Target, a bacterial MPN domain-containing protein: MRLHKLKASESTGTYLVDSPVTETDILLMARQLANLRLRRGRALTSPKEVFSHLQALLADHKHEVFALLLLDSRHRVIAFQELFRGTLDGASVYPREVVKIALEYNAAAMILVHNHPSGDPEPSQADRTLTTKLQEALNLVGVRTLDHIVVGHEGCVSLAELGYL

Starting nanobody binder, numbered sequentially along its chain: QVQLVESGGGLVQPGGSLRLSCAASGFTFSDYLMIWVRQAPGKGPEWIAYITDSIPRNRDDSTKGRFTISRDNAKNTLYLQMTSLKPEDTALYYCARNNWFDSNKLYRGPGTQVTVSS

Structure prediction before any mutation:
């Protein structure tokens, strides 16, 4: 199933529903569409291109979710993979598993992604430490870590733009 | 090419106020996180505050409550409103933008001098 309860209309980019939809249905459809938009096969050139899609996917989770945005050598999205749900700490995200996923998808690069359930996207020191740890592991296998994006309800923050990468 | 040009600095007495501006050109200003940095004599650079679309964040505890970062995306201009200025705020103030995906390259302006003294 590509999209929950949506049927493409005759007008490009518009959709119809045949029955009443709940708020939960609307959020699910938005998340499904955001995932499709991330995988449009166009190279990422600015952080704003992904922020709204990542907010749709992650912002309203009650727990921290850690995910990977996997990219090819031209920086086009090839996959979005959730790795962990729950209370995030340094011991919960293993470099071995991140490397395994990168190799399974033959990724050339990746963007690390996680949300803050508080809604505040300010990176913590723990976020920065995890980023360095994963970057070191990925460098050893020739996979470039381009960024780490922290998702909140108020917006997204790029660690690369803050100079932490 | 990316250009950032600061203005609004000068000599001011302790307790005074200044508003710094940073005119941006050569890139889509609204797409990028912007930063104010200062560098005092004998010290390394201090990243004071950053702002995403419109949500400001203070990085430097010594200026919280006194300095406010803002932006006007229609005018491609970044601002720093400074109040309750102290002699230790004397520094060269510059705006900056990191280069996304081209790591370790900082675009910054030449800065504007702020001097707080009697």

Every structure and binding outcome here is a computed prediction, not a measurement.

## Variant 1

How does affinity change with the binder mutations Asp31Asn + Tyr32Gln?

Prediction: It falls. In the parent, the best design so far, CDR1's Asp31 rests against target Lys48, while Tyr32 grazes target Thr45 to Pro47 and Glu161. The variant cannot be placed reliably, perhaps because it loses a charge near the lysine or an aromatic ring. The starting design remains the parent.

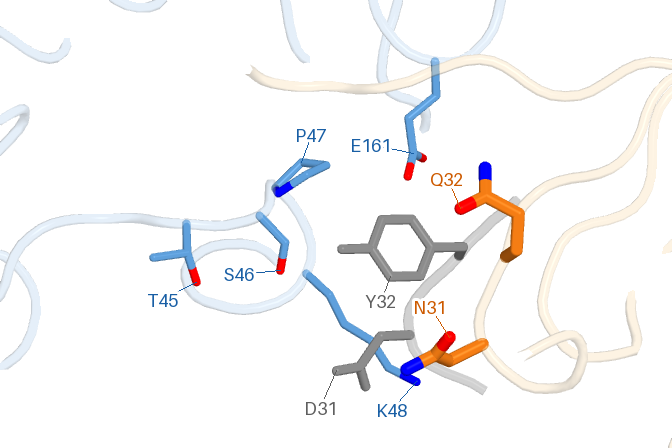
Asp31Asn + Tyr32Gln, old side chains gray and new orange, with target Thr45 to Lys48 and Glu161 in blue. Only one of the repeated predictions is pictured each time, with dashes for its possible hydrogen bonds; the text goes by what most predictions agree on, which may be fewer bonds.

## Variant 2

How would you describe the impact of Arg57Lys + Asn98Ala on binding?

Prediction: Negative, most likely. CDR2's Arg57 forms salt bridges with target Asp120 and Glu154, and CDR3's Asn98 hydrogen-bonds to the target backbone at Ala160 and Glu161. Lysine may bridge less well, and alanine's side chain cannot hydrogen-bond. No dependable complex emerges, and the parent stays.

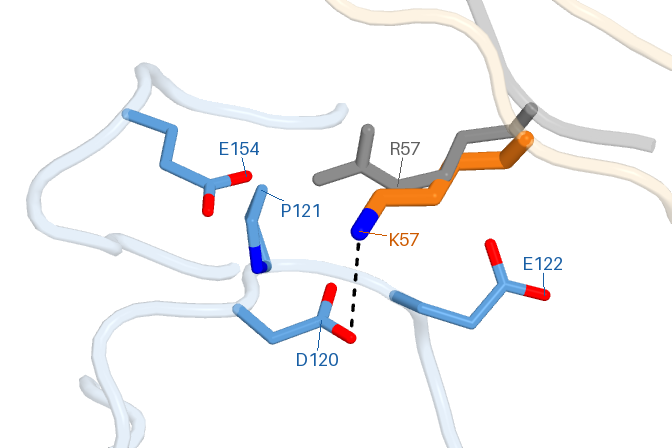
Arg57Lys with target Asp120, Glu122 and Glu154.

## Variant 3

Does the binder attach better after Tyr50His + Arg57Leu?

Prediction: No, it attaches less well. CDR2's Tyr50 hydrogen-bonds to target Glu122 and lies against Leu162. Histidine has less reach, and leucine cannot replace Arg57's salt bridges. Either could matter, but the new geometry is uncertain. Both are dropped.

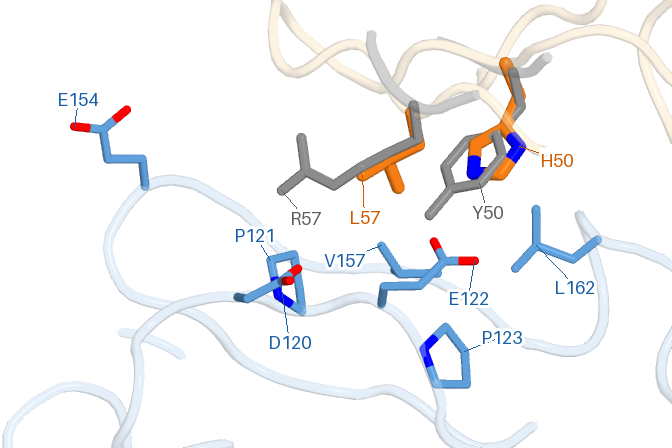
Tyr50His + Arg57Leu with target Asp120, Glu122, Glu154 and Leu162.

## Variant 4

What's the binding outcome of Ile55Val + Phe101Glu?

Prediction: A reduction. CDR2's Ile55 touches target Glu154. CDR3's Phe101 nestles against target Leu44 and Leu146, its backbone bonding to Arg144. Both mutations remove nonpolar surface, which may explain why no clear binding mode appears. The parent stands.

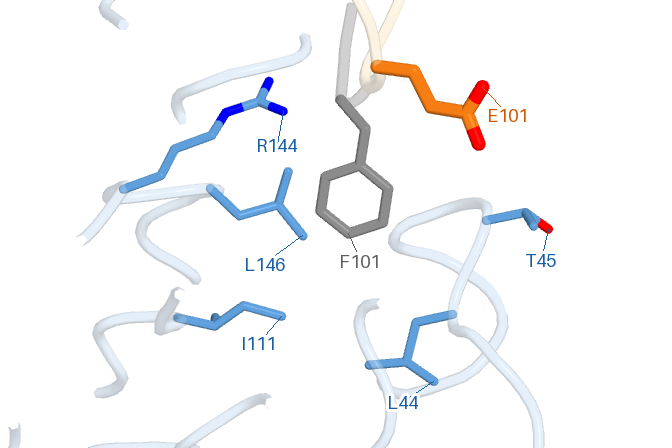
Phe101Glu with target Leu44, Arg144 and Leu146.

## Variant 5

Would Asp31Ile + Asn98Tyr hurt the binder's grip?

Prediction: Yes, it would weaken binding. Isoleucine removes the charge beside target Lys48, and tyrosine may fit poorly where Asn98 bonds to the target backbone. Without a trustworthy structure, these remain guesses. Neither mutation is kept.

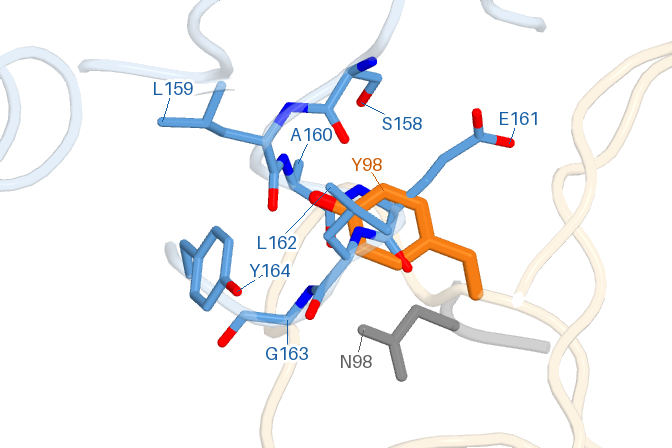
Asn98Tyr, laid onto the parent's pose, with target Ala160 to Gly163.

## Variant 6

What happens to affinity with Ser30Asp + Tyr32Ile?

Prediction: It falls. In CDR1, Ser30 only brushes target Lys48, and Tyr32 skims the target around Ser46. Such light contacts do not explain the loss, and the variant's placement is unresolved. The parent is unchanged.

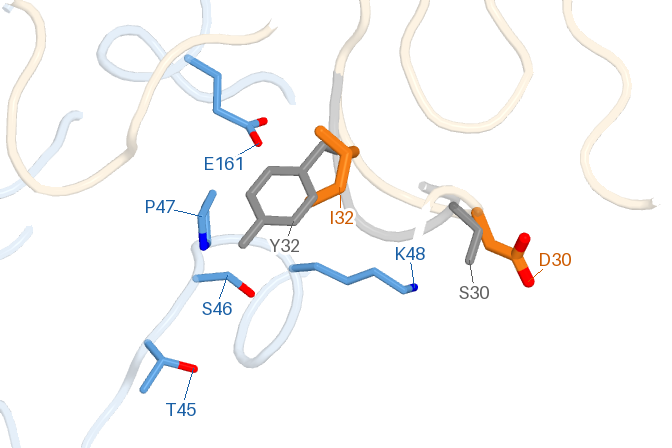
Ser30Asp + Tyr32Ile with target Thr45 to Lys48 and Glu161.

## Variant 7

What impact does Trp100Glu + Phe101Gln have on binding?

Prediction: Negative, most likely. CDR3's Trp100 lies along target Thr45 to Pro47 and hydrogen-bonds to Asp147, while Phe101 covers nearby target leucines. Losing both aromatics probably sacrifices that packing, and glutamate may repel Asp147. The variant finds no convincing fit and is set aside.

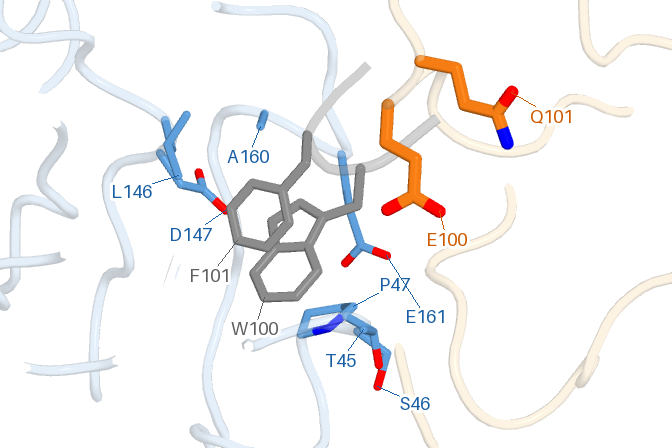
Trp100Glu + Phe101Gln, laid onto the parent's pose, with target Thr45 to Pro47, Leu146 and Asp147.

## Variant 8

Does the binder attach better after Ile55Val + Asn98Arg + Phe101Glu?

Prediction: Yes, far better. Arg98 trades asparagine's hydrogen bonds for packing along target Glu161, Leu162 and Gly163. Val55 only grazes target Glu154, and Glu101 loses the leucine contacts but keeps its backbone bond to target Arg144. Elsewhere, binder Trp100 gains target Leu146 and binder Ser103 meets Ala160, while binder Arg59 loses its bond to Leu162.

Only Asn98Arg separates this from variant 4, so arginine makes the difference in this background, possibly through its long, flexible reach. All three mutations enter the new parent.

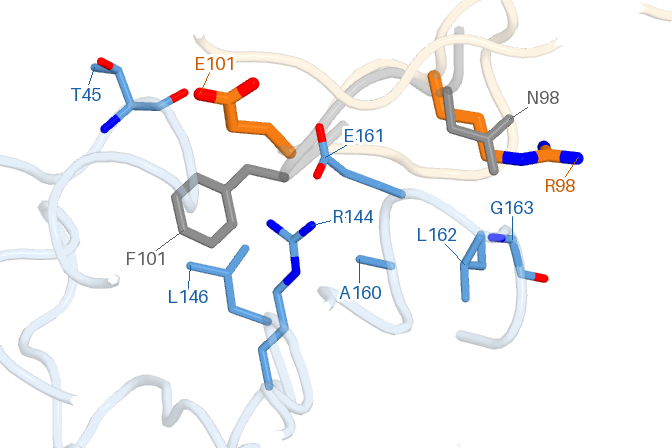
Asn98Arg + Phe101Glu with target Arg144, Leu146 and Glu161 to Gly163.

## Variant 9

What's the binding outcome of Arg59Val + Asn104Lys?

Prediction: An improvement. CDR2's Arg59 hydrogen-bonds to target Tyr164 but sits near the like charge of target Arg128. Val59 makes no lasting contact, nor does CDR3 position 104 before or after. Relief of repulsion may outweigh losing that bond and binder Tyr50's bond to Glu122, though neither mutation is tested alone. Both carry forward.

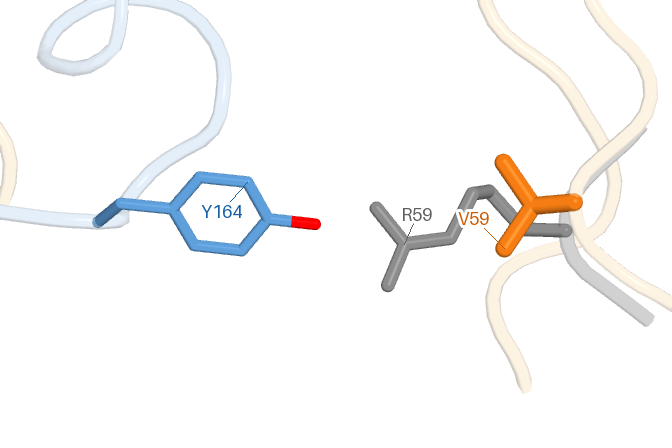
Arg59Val with target Tyr164.

## Variant 10

Would Tyr50Arg + Arg98Lys hurt the binder's grip?

Prediction: Yes, it would weaken binding greatly. Binder Tyr50 and Arg98 both lean on target Leu162. Arginine at 50 would put a charge by that nonpolar residue, and lysine at 98 lacks arginine's flat end group. Either may be responsible, as the complex cannot be modelled with confidence. The parent stays.

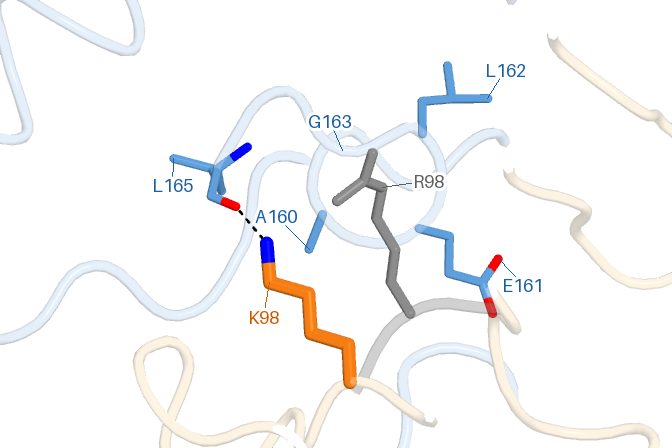
Arg98Lys with target Ala160 to Gly163 and Leu165.

## Variant 11

How does affinity change with Ser54Thr + Asn99Asp?

Prediction: It holds steady. CDR2's Ser54 has no stable contact, whereas Thr54 hydrogen-bonds to the backbone of target Glu154. CDR3 position 99 makes no consistent contact either way. The added bond brings no net gain, and the pair is not adopted.

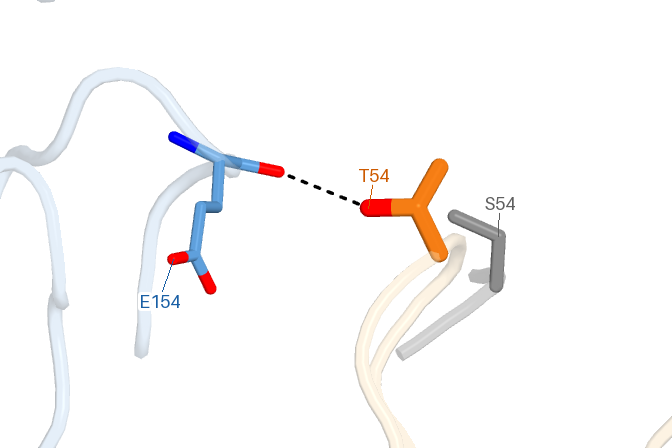
Ser54Thr with target Glu154.

## Variant 12

How would you describe the impact of Ser54Thr + Pro56Ser?

Prediction: Positive, most likely. Thr54 again bonds to the target backbone at Glu154, while neither residue at 56 holds the target. Binder Val55 gains target Pro121, and binder Arg98 loses Leu162. Comparison with variant 11 suggests that removing proline lets CDR2 settle, although Asn99Asp could have masked a benefit there. This becomes the parent.

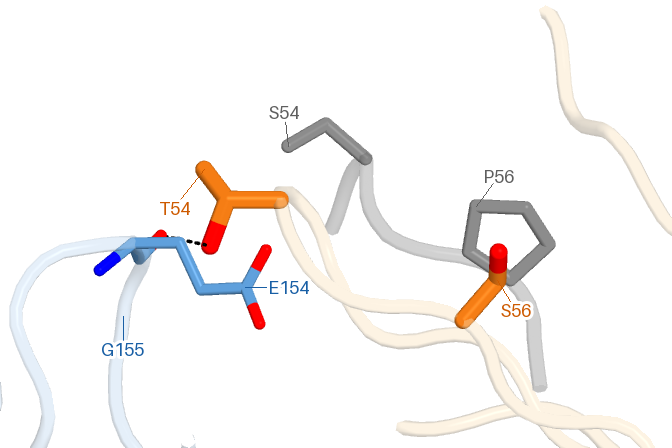
Ser54Thr + Pro56Ser with target Glu154 and Gly155.

## Variant 13

Does the binder attach better after Leu33Phe + Arg98Leu?

Prediction: No, far less well. CDR1's Leu33 fits against target Glu161 and Leu162, its backbone bonding to Glu161, and binder Arg98 contacts Glu161 and Gly163. Phenylalanine may crowd this patch, while leucine removes a positive charge beside the glutamate. No reliable arrangement is found, and both are discarded.

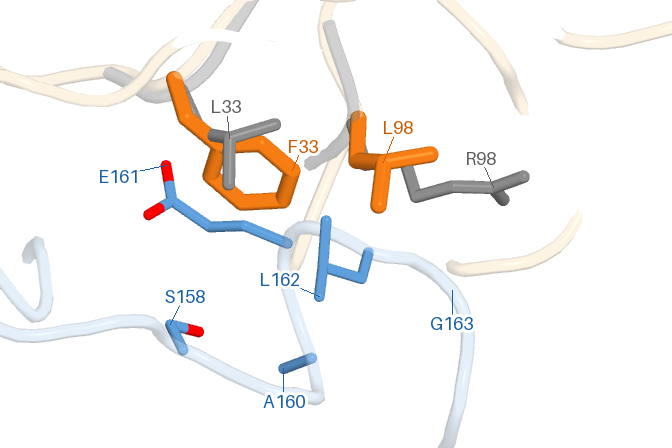
Leu33Phe + Arg98Leu, laid onto the parent's pose, with target Ala160 to Gly163.

## Variant 14

What's the binding outcome of Asp31Ala + Thr54Tyr + Asp102Glu?

Prediction: A large reduction. Ala31 only brushes target Lys48, where aspartate sits snugly. Tyr54 lies on target Glu154 and Gly155 without threonine's hydrogen bond, and binder Val55 loses Glu154. CDR3's Glu102 gives up a faint contact with target Arg144. The lost charge and bond are plausible causes, but their effects cannot be separated. The parent stands.

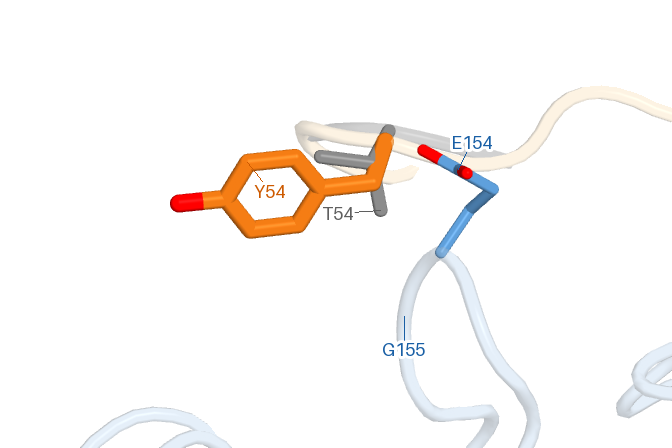
Thr54Tyr with target Glu154 and Gly155.

## Variant 15

Would Asp31Gly + Leu33Pro + Thr54Ile hurt the binder's grip?

Prediction: Yes, it would weaken binding. Gly31 bonds to target Lys48 through its backbone, but that lysine loses a hydrogen bond with binder Ser30 and a salt bridge with binder Asp53. Pro33, lacking an amide hydrogen, keeps leucine's packing but not its backbone bond to target Glu161. Ile54 swaps its hydrogen bond for contact with target Pro121 and Gly155 to Val157. The added packing apparently fails to repay the polar losses, and none of these is kept.

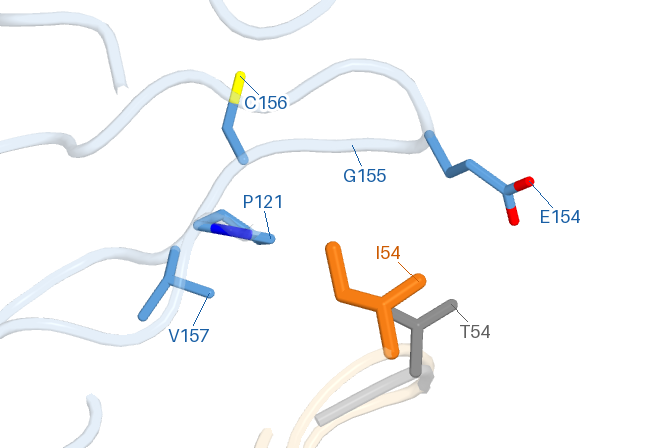
Thr54Ile, with the parent laid onto the new pose, beside target Pro121 and Glu154 to Val157.

## What the target wants

Variant 12 is the best design, predicted to bind far better than the start, with a confidently modelled interface. It carries Ser54Thr + Ile55Val + Pro56Ser + Arg59Val + Asn98Arg + Phe101Glu + Asn104Lys.

Final sequence: QVQLVESGGGLVQPGGSLRLSCAASGFTFSDYLMIWVRQAPGKGPEWIAYITDTVSRNVDDSTKGRFTISRDNAKNTLYLQMTSLKPEDTALYYCARRNWEDSKKLYRGPGTQVTVSS

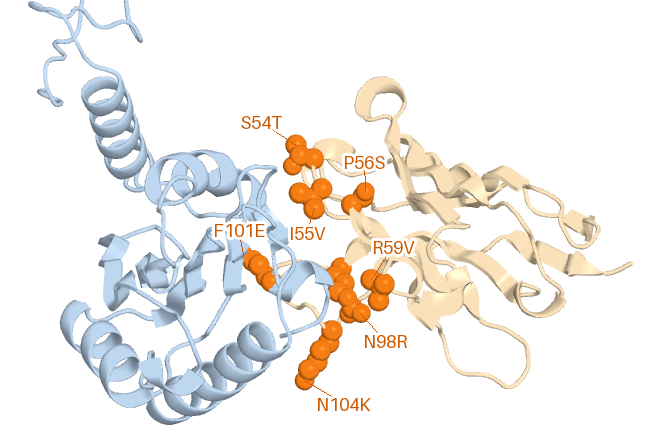
The final complex, target pale blue and binder pale orange, with side chains that differ from the start as orange spheres.

In CDR3, the predictions favor arginine at 98, against target Glu161 and Gly163, the best-supported single choice. They also favor a large aromatic at 100, where tryptophan spans target Leu44 to Pro47, Ile111 and Leu146 and bonds to Asp147. Alongside Arg98, position 101 can be polar: its glutamate ends up hydrogen-bonded to target His75.

In CDR2, they favor a small hydrogen-bonding residue at 54, valine at 55 against target Pro121, and Arg57, now paired with target Asp120 and Glu122. Binder Asp31 and Asp53 supply negative charge around target Lys48, while binder Leu33, Tyr50 and framework Trp47 give target Leu162 nonpolar partners.

The predictions disfavor positive charge at 59 near target Arg128, bulky replacements for Thr54, proline or phenylalanine at 33, and giving up Asp31, Tyr32 or Arg98. These cautions all come from combined mutations, and as variants 4 and 8 show, a losing pair can belong to a winning design once another position changes.